The target is a DUF2283 domain-containing protein from Bacillus. Its site is a patch of strands and neighbouring loops, where acidic side chains lie among nonpolar ones.

Target sequence: MNIFISFDAEADMGYIALTERRAGSVSATDDIGDTALSADFDRHQRIIGVEFPGDEAPEIARLGTLTGRKYKLEPAYLNGTHVRRFRPTAQEAVKTLCVNGVQFYFADHDGRHFIGFDVMERAKKSE

The starting design is a helical minibinder of 64 residues: MSEKALEERERVRELAKRISSLPPETQLKIFEKVMEEEIEDEEARQIARAYYLKARHELKKMRR

Computed backbone of the complex, before any changes:
């Protein structure tokens, strides 16, 4: 699974695309808990993108380019479940939030320092 | 590379500065139109998209 990270330092706004997106493919946008992050959802309620302010995710912002840079999610296990992981730093997660099969990691209790996420794989591989 | 491409990038940045004090809803509509109608260069379009997302972010904060 690949993601694309874009970041514009002058706007201080970044975006993580979990799939290739067009403006018409977003069905809804909603906040991720009480954090500064927002998620874009498709018509099947899958997260297809994550919007982040650069000052709340500096390590991730540094990985973005204006037009988007591709990263491969690493295979991992989370409590015996297969996940696709994006954790670019070794920082410990203090807060987690799981939304529609994506677990978001934060280095602070208030969710103001976003450091990565896991995408839960579907159960088809458990058969 | 192209003089037009560099001019488009500069125009988007200058526009963002000019309208930065306007309400986020207004900025959102302006950048949406810019991306769809006025920009041929892909990098300039991505700059406009970044400001569009910033305006969308600010608008959501106001609704809380």
């Amino acid at each position: 699974m690949n993601i694309f990270i874009s970041f514009d330092a002058e706007a201080d706004m970044g975006y993580i695309a979990l799939t290739e997106r067009r403006a018409g493919s977003v069905s809804a946008t909603d906040d991720i808990g009480d954090t500064a992050l927002s998620a874009d959802f498709d018509r099947h309620q899958r997260i297809i993108g994550v919007e982040f302010p650069g000052d709340e995710a500096p390590e991730i912002a540094r990985l973005g380019t204006l037009t988007g840079r591709k990263y491969k999610l690493e295979p991992a296990y989370l409590n015996g479940t297969h996940v696709r992981r994006f954790r670019p730093t070794a920082q410990e997660a203090v807060k987690t939030l799981c939304v529609n099969g994506v677990q978001f990691y934060f280095a602070d209790h208030d969710g103001r320092h976003f450091i990565g996420f896991d995408v839960m794989e579907r159960a088809k591989k458990s058969e | 590379m192209s003089e037009k491409a560099l001019e488009e990038r500069e125009r988007v940045r200058e526009l963002a500065k000019r309208i930065s004090s306007l309400p986020p809803e207004t900025q959102l509509k302006i950048f949406e139109k810019v991306m769809e109608e006025e920009i041929e260069d892909e990098e300039a379009r991505q700059i406009a998209r970044a400001y569009y997302l910033k305006a969308r972010h600010e608008l959501k904060k106001m609704r809380r």

The binder's third helix lies across the site, from target L66 and T67, over M13 and Y15, to A36 and P53. Binder R56 on that helix forms salt bridges with target D40 and E51, while binder R13 on the first helix pairs with target D8 and E10.

All structures here are predicted, and each verdict on binding is computed from them rather than measured. Every candidate carries one substitution and is compared with its parent, the best design up to that point.

## Candidate 1: Q46M

Q46M is predicted to diminish binding. In the parent, this glutamine on helix 3 rests against target loop residues L66 and T67. Methionine leaves that loop and only grazes target S6, and further along the helix, binder H57 loses contact with target M13. The added hydrophobicity probably counts for little because the side chain finds no surface to settle on. The starting design remains the parent.

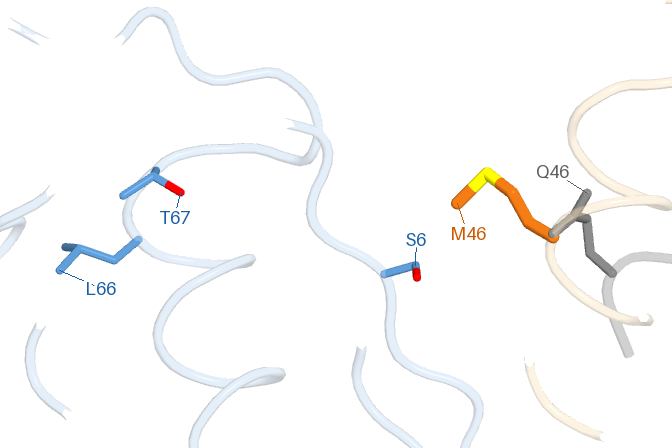
Q46M beside target S6, L66 and T67, with the old side chain in gray, the new one in orange and target residues in blue. Only one of the repeated predictions is pictured each time, with dashes for its possible hydrogen bonds; the text counts only contacts that most of the models share.

## Candidate 2: Q46A

Alanine at the same position, Q46A, is predicted to boost binding. Its single methyl group keeps both of glutamine's contacts, with target L66 and T67. Alanine favors helices and has no flexible side chain to immobilize, so it may make these contacts at a lower cost. Q46A is carried forward.

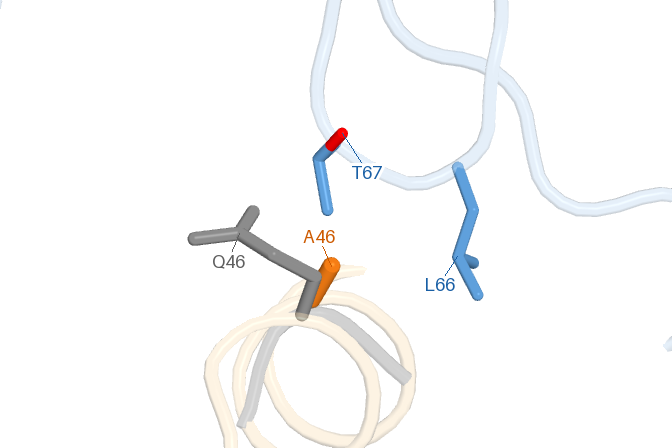
Q46A with target L66 and T67.

## Candidate 3: R13E

With R13E, predicted binding diminishes sharply. The parent's arginine reaches from helix 1 to form salt bridges with target D8 and E10, and also lies against E10. With glutamate there, the binder cannot be placed on the target with confidence. Losing the arginine's bridges is the likely cause, perhaps compounded by putting a negative charge near two others.

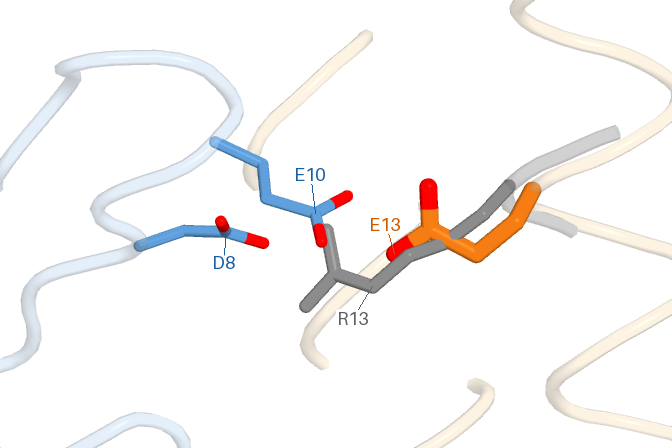
R13E with target D8 and E10.

## Candidate 4: R13F

R13F is expected to diminish binding greatly, and again no reliable pose emerges. Phenylalanine offers bulk without a negative charge, but its ring cannot form salt bridges with target D8 and E10. This suggests that removing the arginine is damaging even when no repulsion is added.

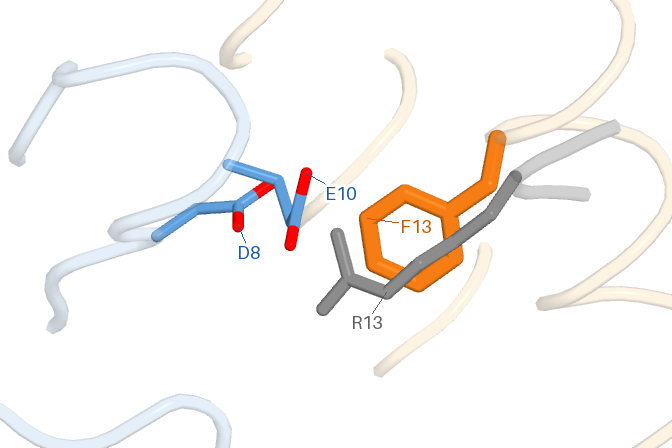
R13F near target D8 and E10.

## Candidate 5: L53N

The prediction for L53N is much diminished binding. Leucine, in the middle of helix 3, sits on target strand residues M13 and Y15. Asparagine still touches M13 and gains a contact and a hydrogen bond with target E51, but lets go of Y15. The new polar bond appears to be a poor exchange for nonpolar packing against the aromatic ring.

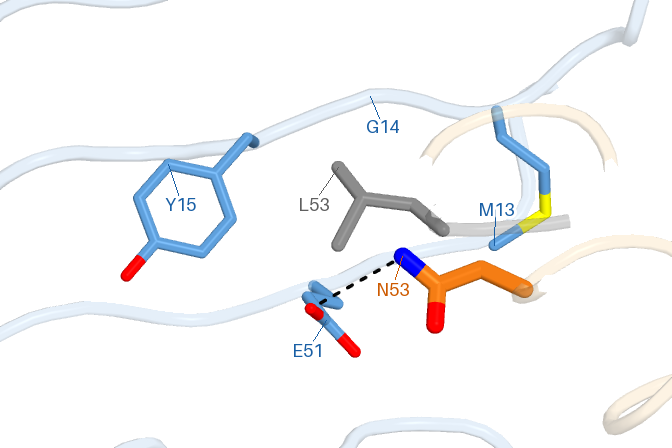
L53N with target M13, G14, Y15 and E51.

## Candidate 6: E38P

E38P, in a binder loop, is predicted to boost binding. Neither glutamate nor proline makes a lasting contact with the target here, and binder E43 loses its contact with target T67, so the contacts do not explain the gain. Proline may stiffen the loop ahead of helix 3, or one less negative charge may suit an acidic site. The parent now carries E38P/Q46A.

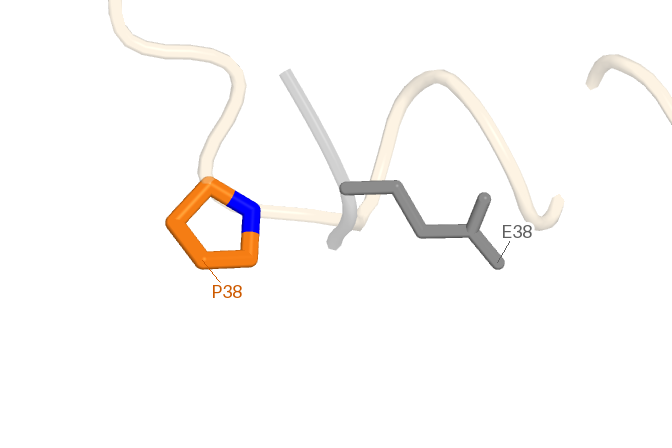
E38P, with the old binder laid onto the new pose and no target residue near enough to draw.

## Candidate 7: L53A

Shortening the leucine with L53A diminishes modelled binding. Alanine touches target M13 and E51 in place of M13 and Y15, and the binder shifts on the site. Two salt bridges of the parent disappear, binder R56 with target D40 and binder R64 with target D31, and R64 ends up near the like charge of target R112. Leucine's fit against Y15 may therefore help to position the rest of the helix.

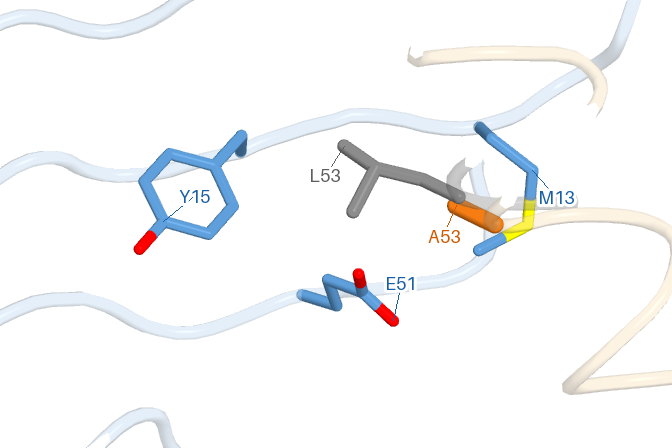
L53A with target M13, Y15 and E51.

## Candidate 8: H57Y

H57Y leaves predicted binding about the same. Tyrosine, late in helix 3, keeps histidine's contacts with target M13, A36 and P53 and adds a hydrogen bond to target E56. Nearby, partners change hands. Binder R49 takes over the salt bridge to target D40 from R56. Binder R64 loses its bridge to target D31, while binder K60 comes to touch D31 and hydrogen bonds to the backbone of target T35. Gains and losses seem to cancel, and the parent keeps histidine.

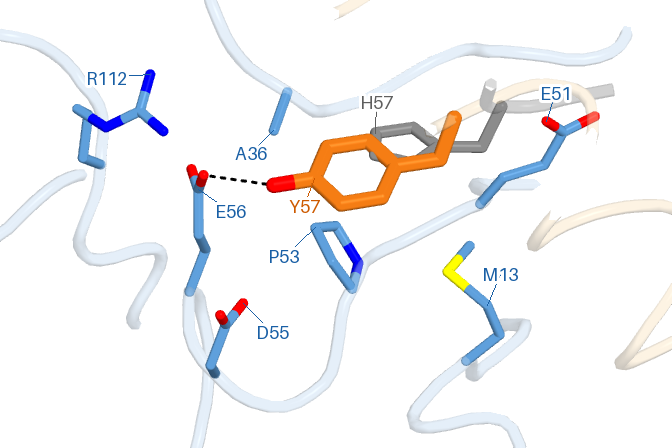
H57Y among target residues including M13, A36, P53 and E56.

## Candidate 9: K17R

Little change in binding is predicted for K17R. The lysine on helix 1 has no stable partner on the target, whereas arginine forms a salt bridge with target E10. That carboxylate already pairs with binder R13, which may be why a second bridge adds so little. The substitution is not kept.

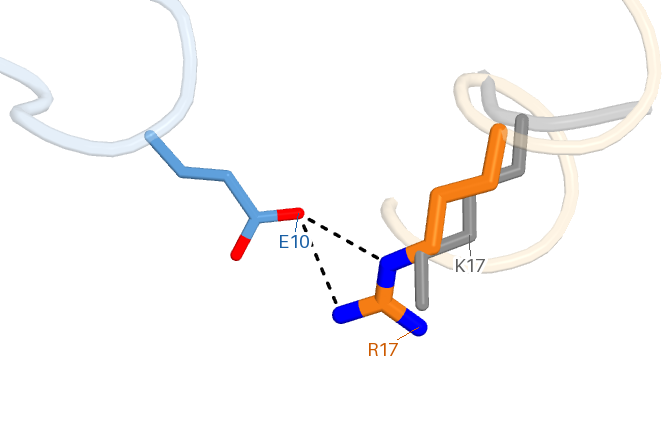
K17R with target E10.

## Candidate 10: A50H

A50H is predicted to diminish binding. The parent's alanine on helix 3 lies against target D8. Histidine also reaches target M13 and E51, hydrogen bonding to the latter, and the pose moves. Binder R49 gains salt bridges with target D40 and E51, and binder K54 gains a hydrogen bond to the backbone of target A11. However, binder E43 and A46 both lose target L66, and A46 loses T67 too. The larger side chain seems to lever the start of the helix off that loop, at a cost the new polar contacts do not repay.

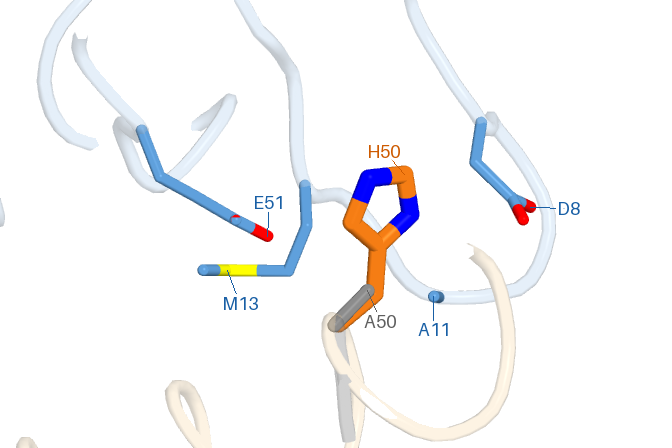
A50H with target D8, A11, M13 and E51, the old binder laid onto the new pose.

## Candidate 11: R13M

Computed binding is greatly diminished by R13M. Methionine is long and flexible like arginine, but has no charged tip to offer target D8 and E10, and the binder's placement becomes uncertain. Reach alone is apparently not enough at this position.

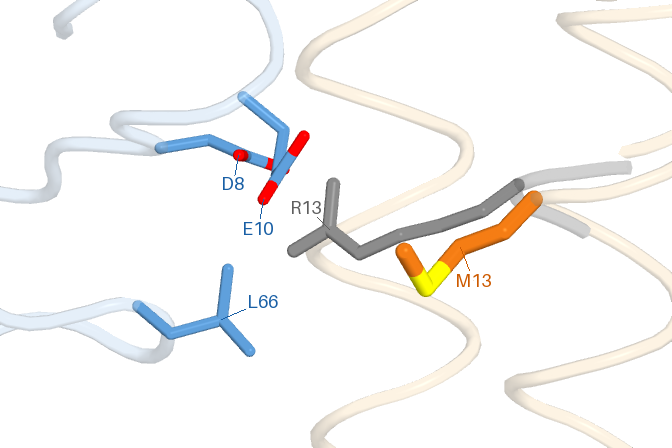
R13M with target D8, E10 and L66.

## Candidate 12: L53I

Swapping leucine for its isomer, L53I, is predicted to diminish binding sharply. Like asparagine and alanine, isoleucine contacts target M13 and E51 and misses Y15. The salt bridges from binder R56 to target D40 and from binder R64 to target D31 are also lost. Since size and hydrophobicity hardly change, shape is the likely issue: isoleucine branches next to the backbone, while leucine carries its bulk further out.

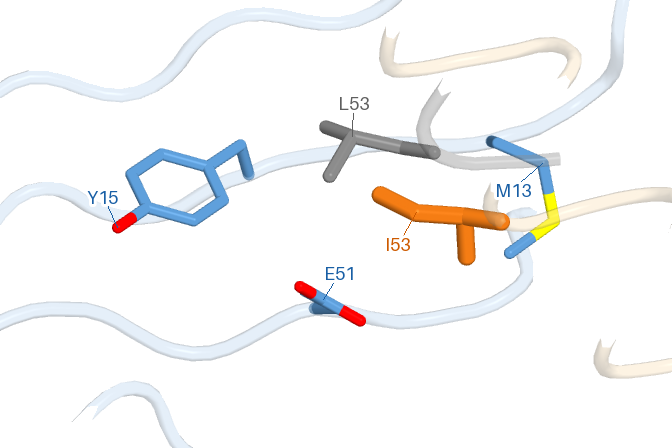
L53I beside target M13, Y15 and E51.

## Candidate 13: A50L

A50L strongly diminishes predicted binding. Where alanine touches only target D8, leucine meets S6, F7, D8 and M13, while binder H57 loses contact with target A36. As with histidine at position 50, a longer list of contacts comes with a poorer result. There is probably room for only a small side chain if the helix is to lie properly along the site.

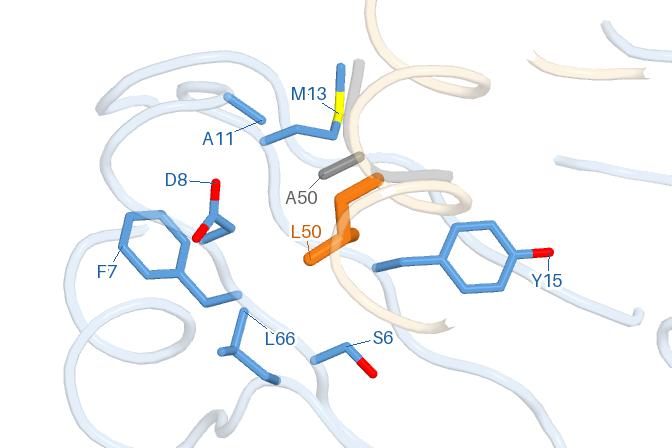
A50L among target residues including S6, F7, D8 and M13.

## Candidate 14: R13K

For R13K, the prediction is greatly diminished binding. Lysine keeps the positive charge, yet holds no lasting contact with target D8, E10 or any other target residue. Arginine is longer, and its flat guanidinium group can donate hydrogen bonds in several directions, which plausibly lets it engage two carboxylates where lysine cannot.

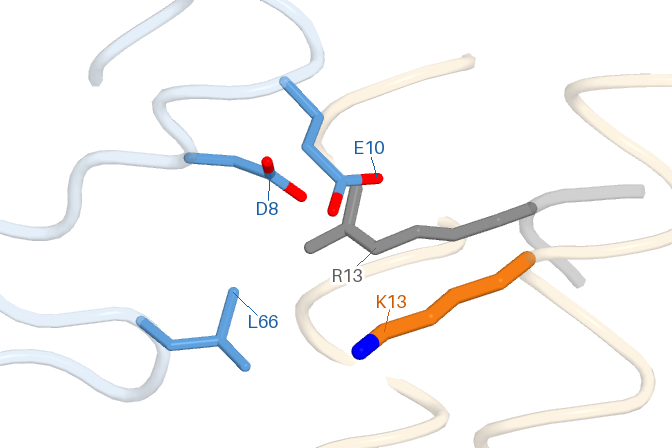
R13K with target D8, E10 and L66.

## Candidate 15: Y51M

Y51M is expected to diminish binding. Both tyrosine and methionine at this helix 3 position rest on target loop residue A11, so the contacts give no clear reason. A broad, rigid ring may cover that spot better than a flexible chain does.

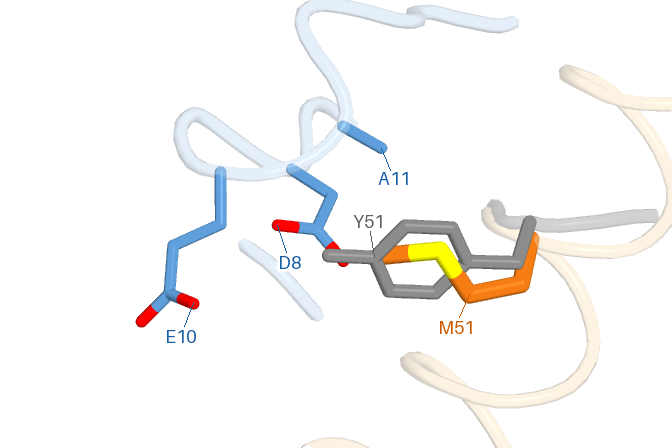
Y51M with target D8, E10 and A11.

## Candidate 16: R13L

Modelled binding diminishes steeply with R13L. Leucine gives up the salt bridges to target D8 and E10 and finds no consistent contact in their place. Acidic, aromatic, aliphatic and even basic replacements all fare badly here, which points to a need for arginine's charge and geometry together.

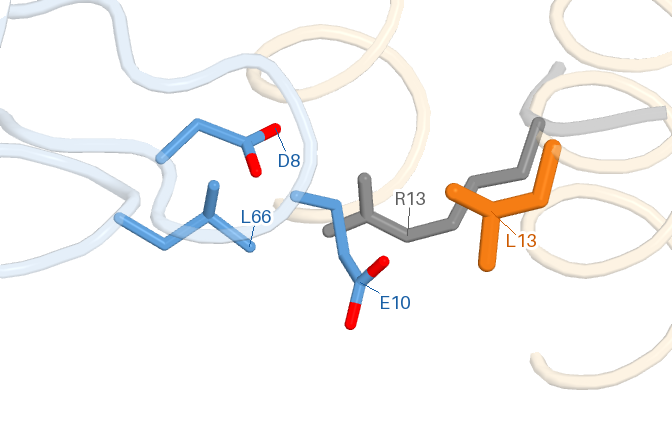
R13L near target D8, E10 and L66.

## Candidate 17: K54I

K54I is predicted to diminish binding severely. The parent's lysine on helix 3 leans on target M13, presumably through its hydrocarbon stem, and with isoleucine there is no dependable pose. A shorter, branched side chain may fit poorly, or the positive charge may matter near the target's acidic residues. This one variant cannot separate the two.

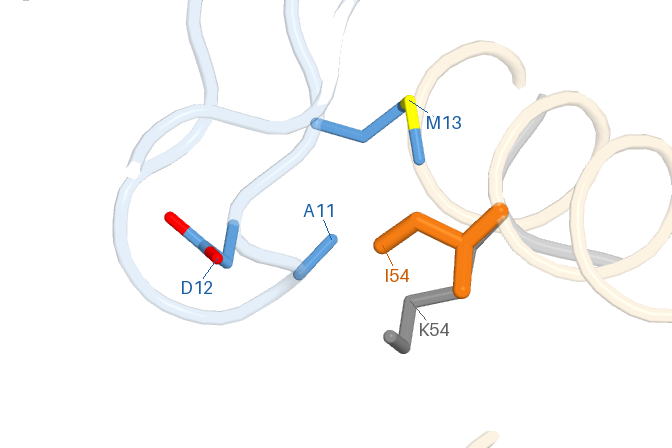
K54I with target A11, D12 and M13, the variant laid onto the parent's pose.

## Candidate 18: I47Y

With I47Y, binding is expected to be far weaker. Isoleucine, early in helix 3, makes a nonpolar contact with target L66, whereas the tyrosine variant cannot be positioned with any certainty. The long ring and its polar hydroxyl may be more than this spot can accommodate.

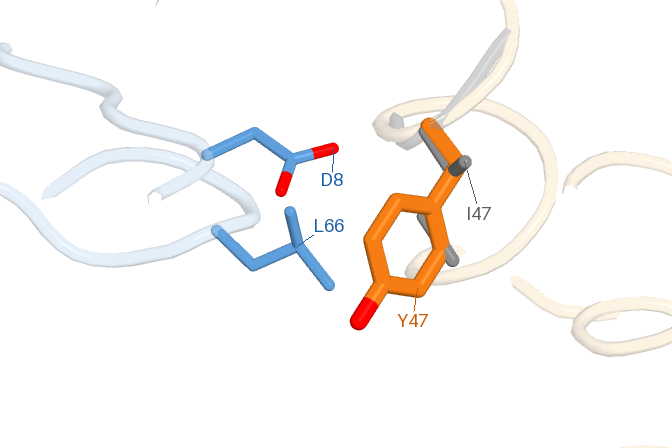
I47Y with target D8 and L66, the variant laid onto the parent's pose.

## The resulting design and what the target favors

The best design overall is candidate 6, E38P/Q46A. It is predicted to bind better than the starting design, and its interface is modelled with confidence.

Final sequence: MSEKALEERERVRELAKRISSLPPETQLKIFEKVMEEPIEDEEARAIARAYYLKARHELKKMRR

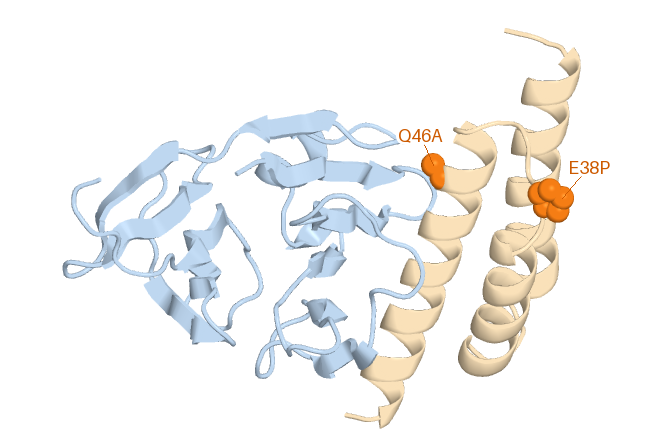
The whole final complex, with the target in pale blue, the binder in pale orange and the side chains of binder P38 and A46 as orange spheres.

The predictions favor a binder that lays helix 3 closely across the site and anchors helix 1 through R13, whose pairing with target D8 and E10 no tested replacement reproduces. On helix 3, they favor leucine at 53 against target M13 and Y15, isoleucine at 47 against L66, lysine at 54 against M13 and tyrosine at 51 against A11. Positions 46 and 50 do best with small alanines, and proline is preferred to glutamate at loop position 38, away from the interface. Position 57 accepts either histidine or tyrosine. Binder R56 pairs with target D40 and E51, and binder R64 with target D31, though neither arginine is tested by substitution.

The changes to avoid, by these predictions, are replacing R13, adding bulk at 47 or 50, putting methionine at 46 or 51, and placing isoleucine at 53 or 54. An extra hydrogen bond or salt bridge is not expected to pay for lost packing on target Y15 or L66.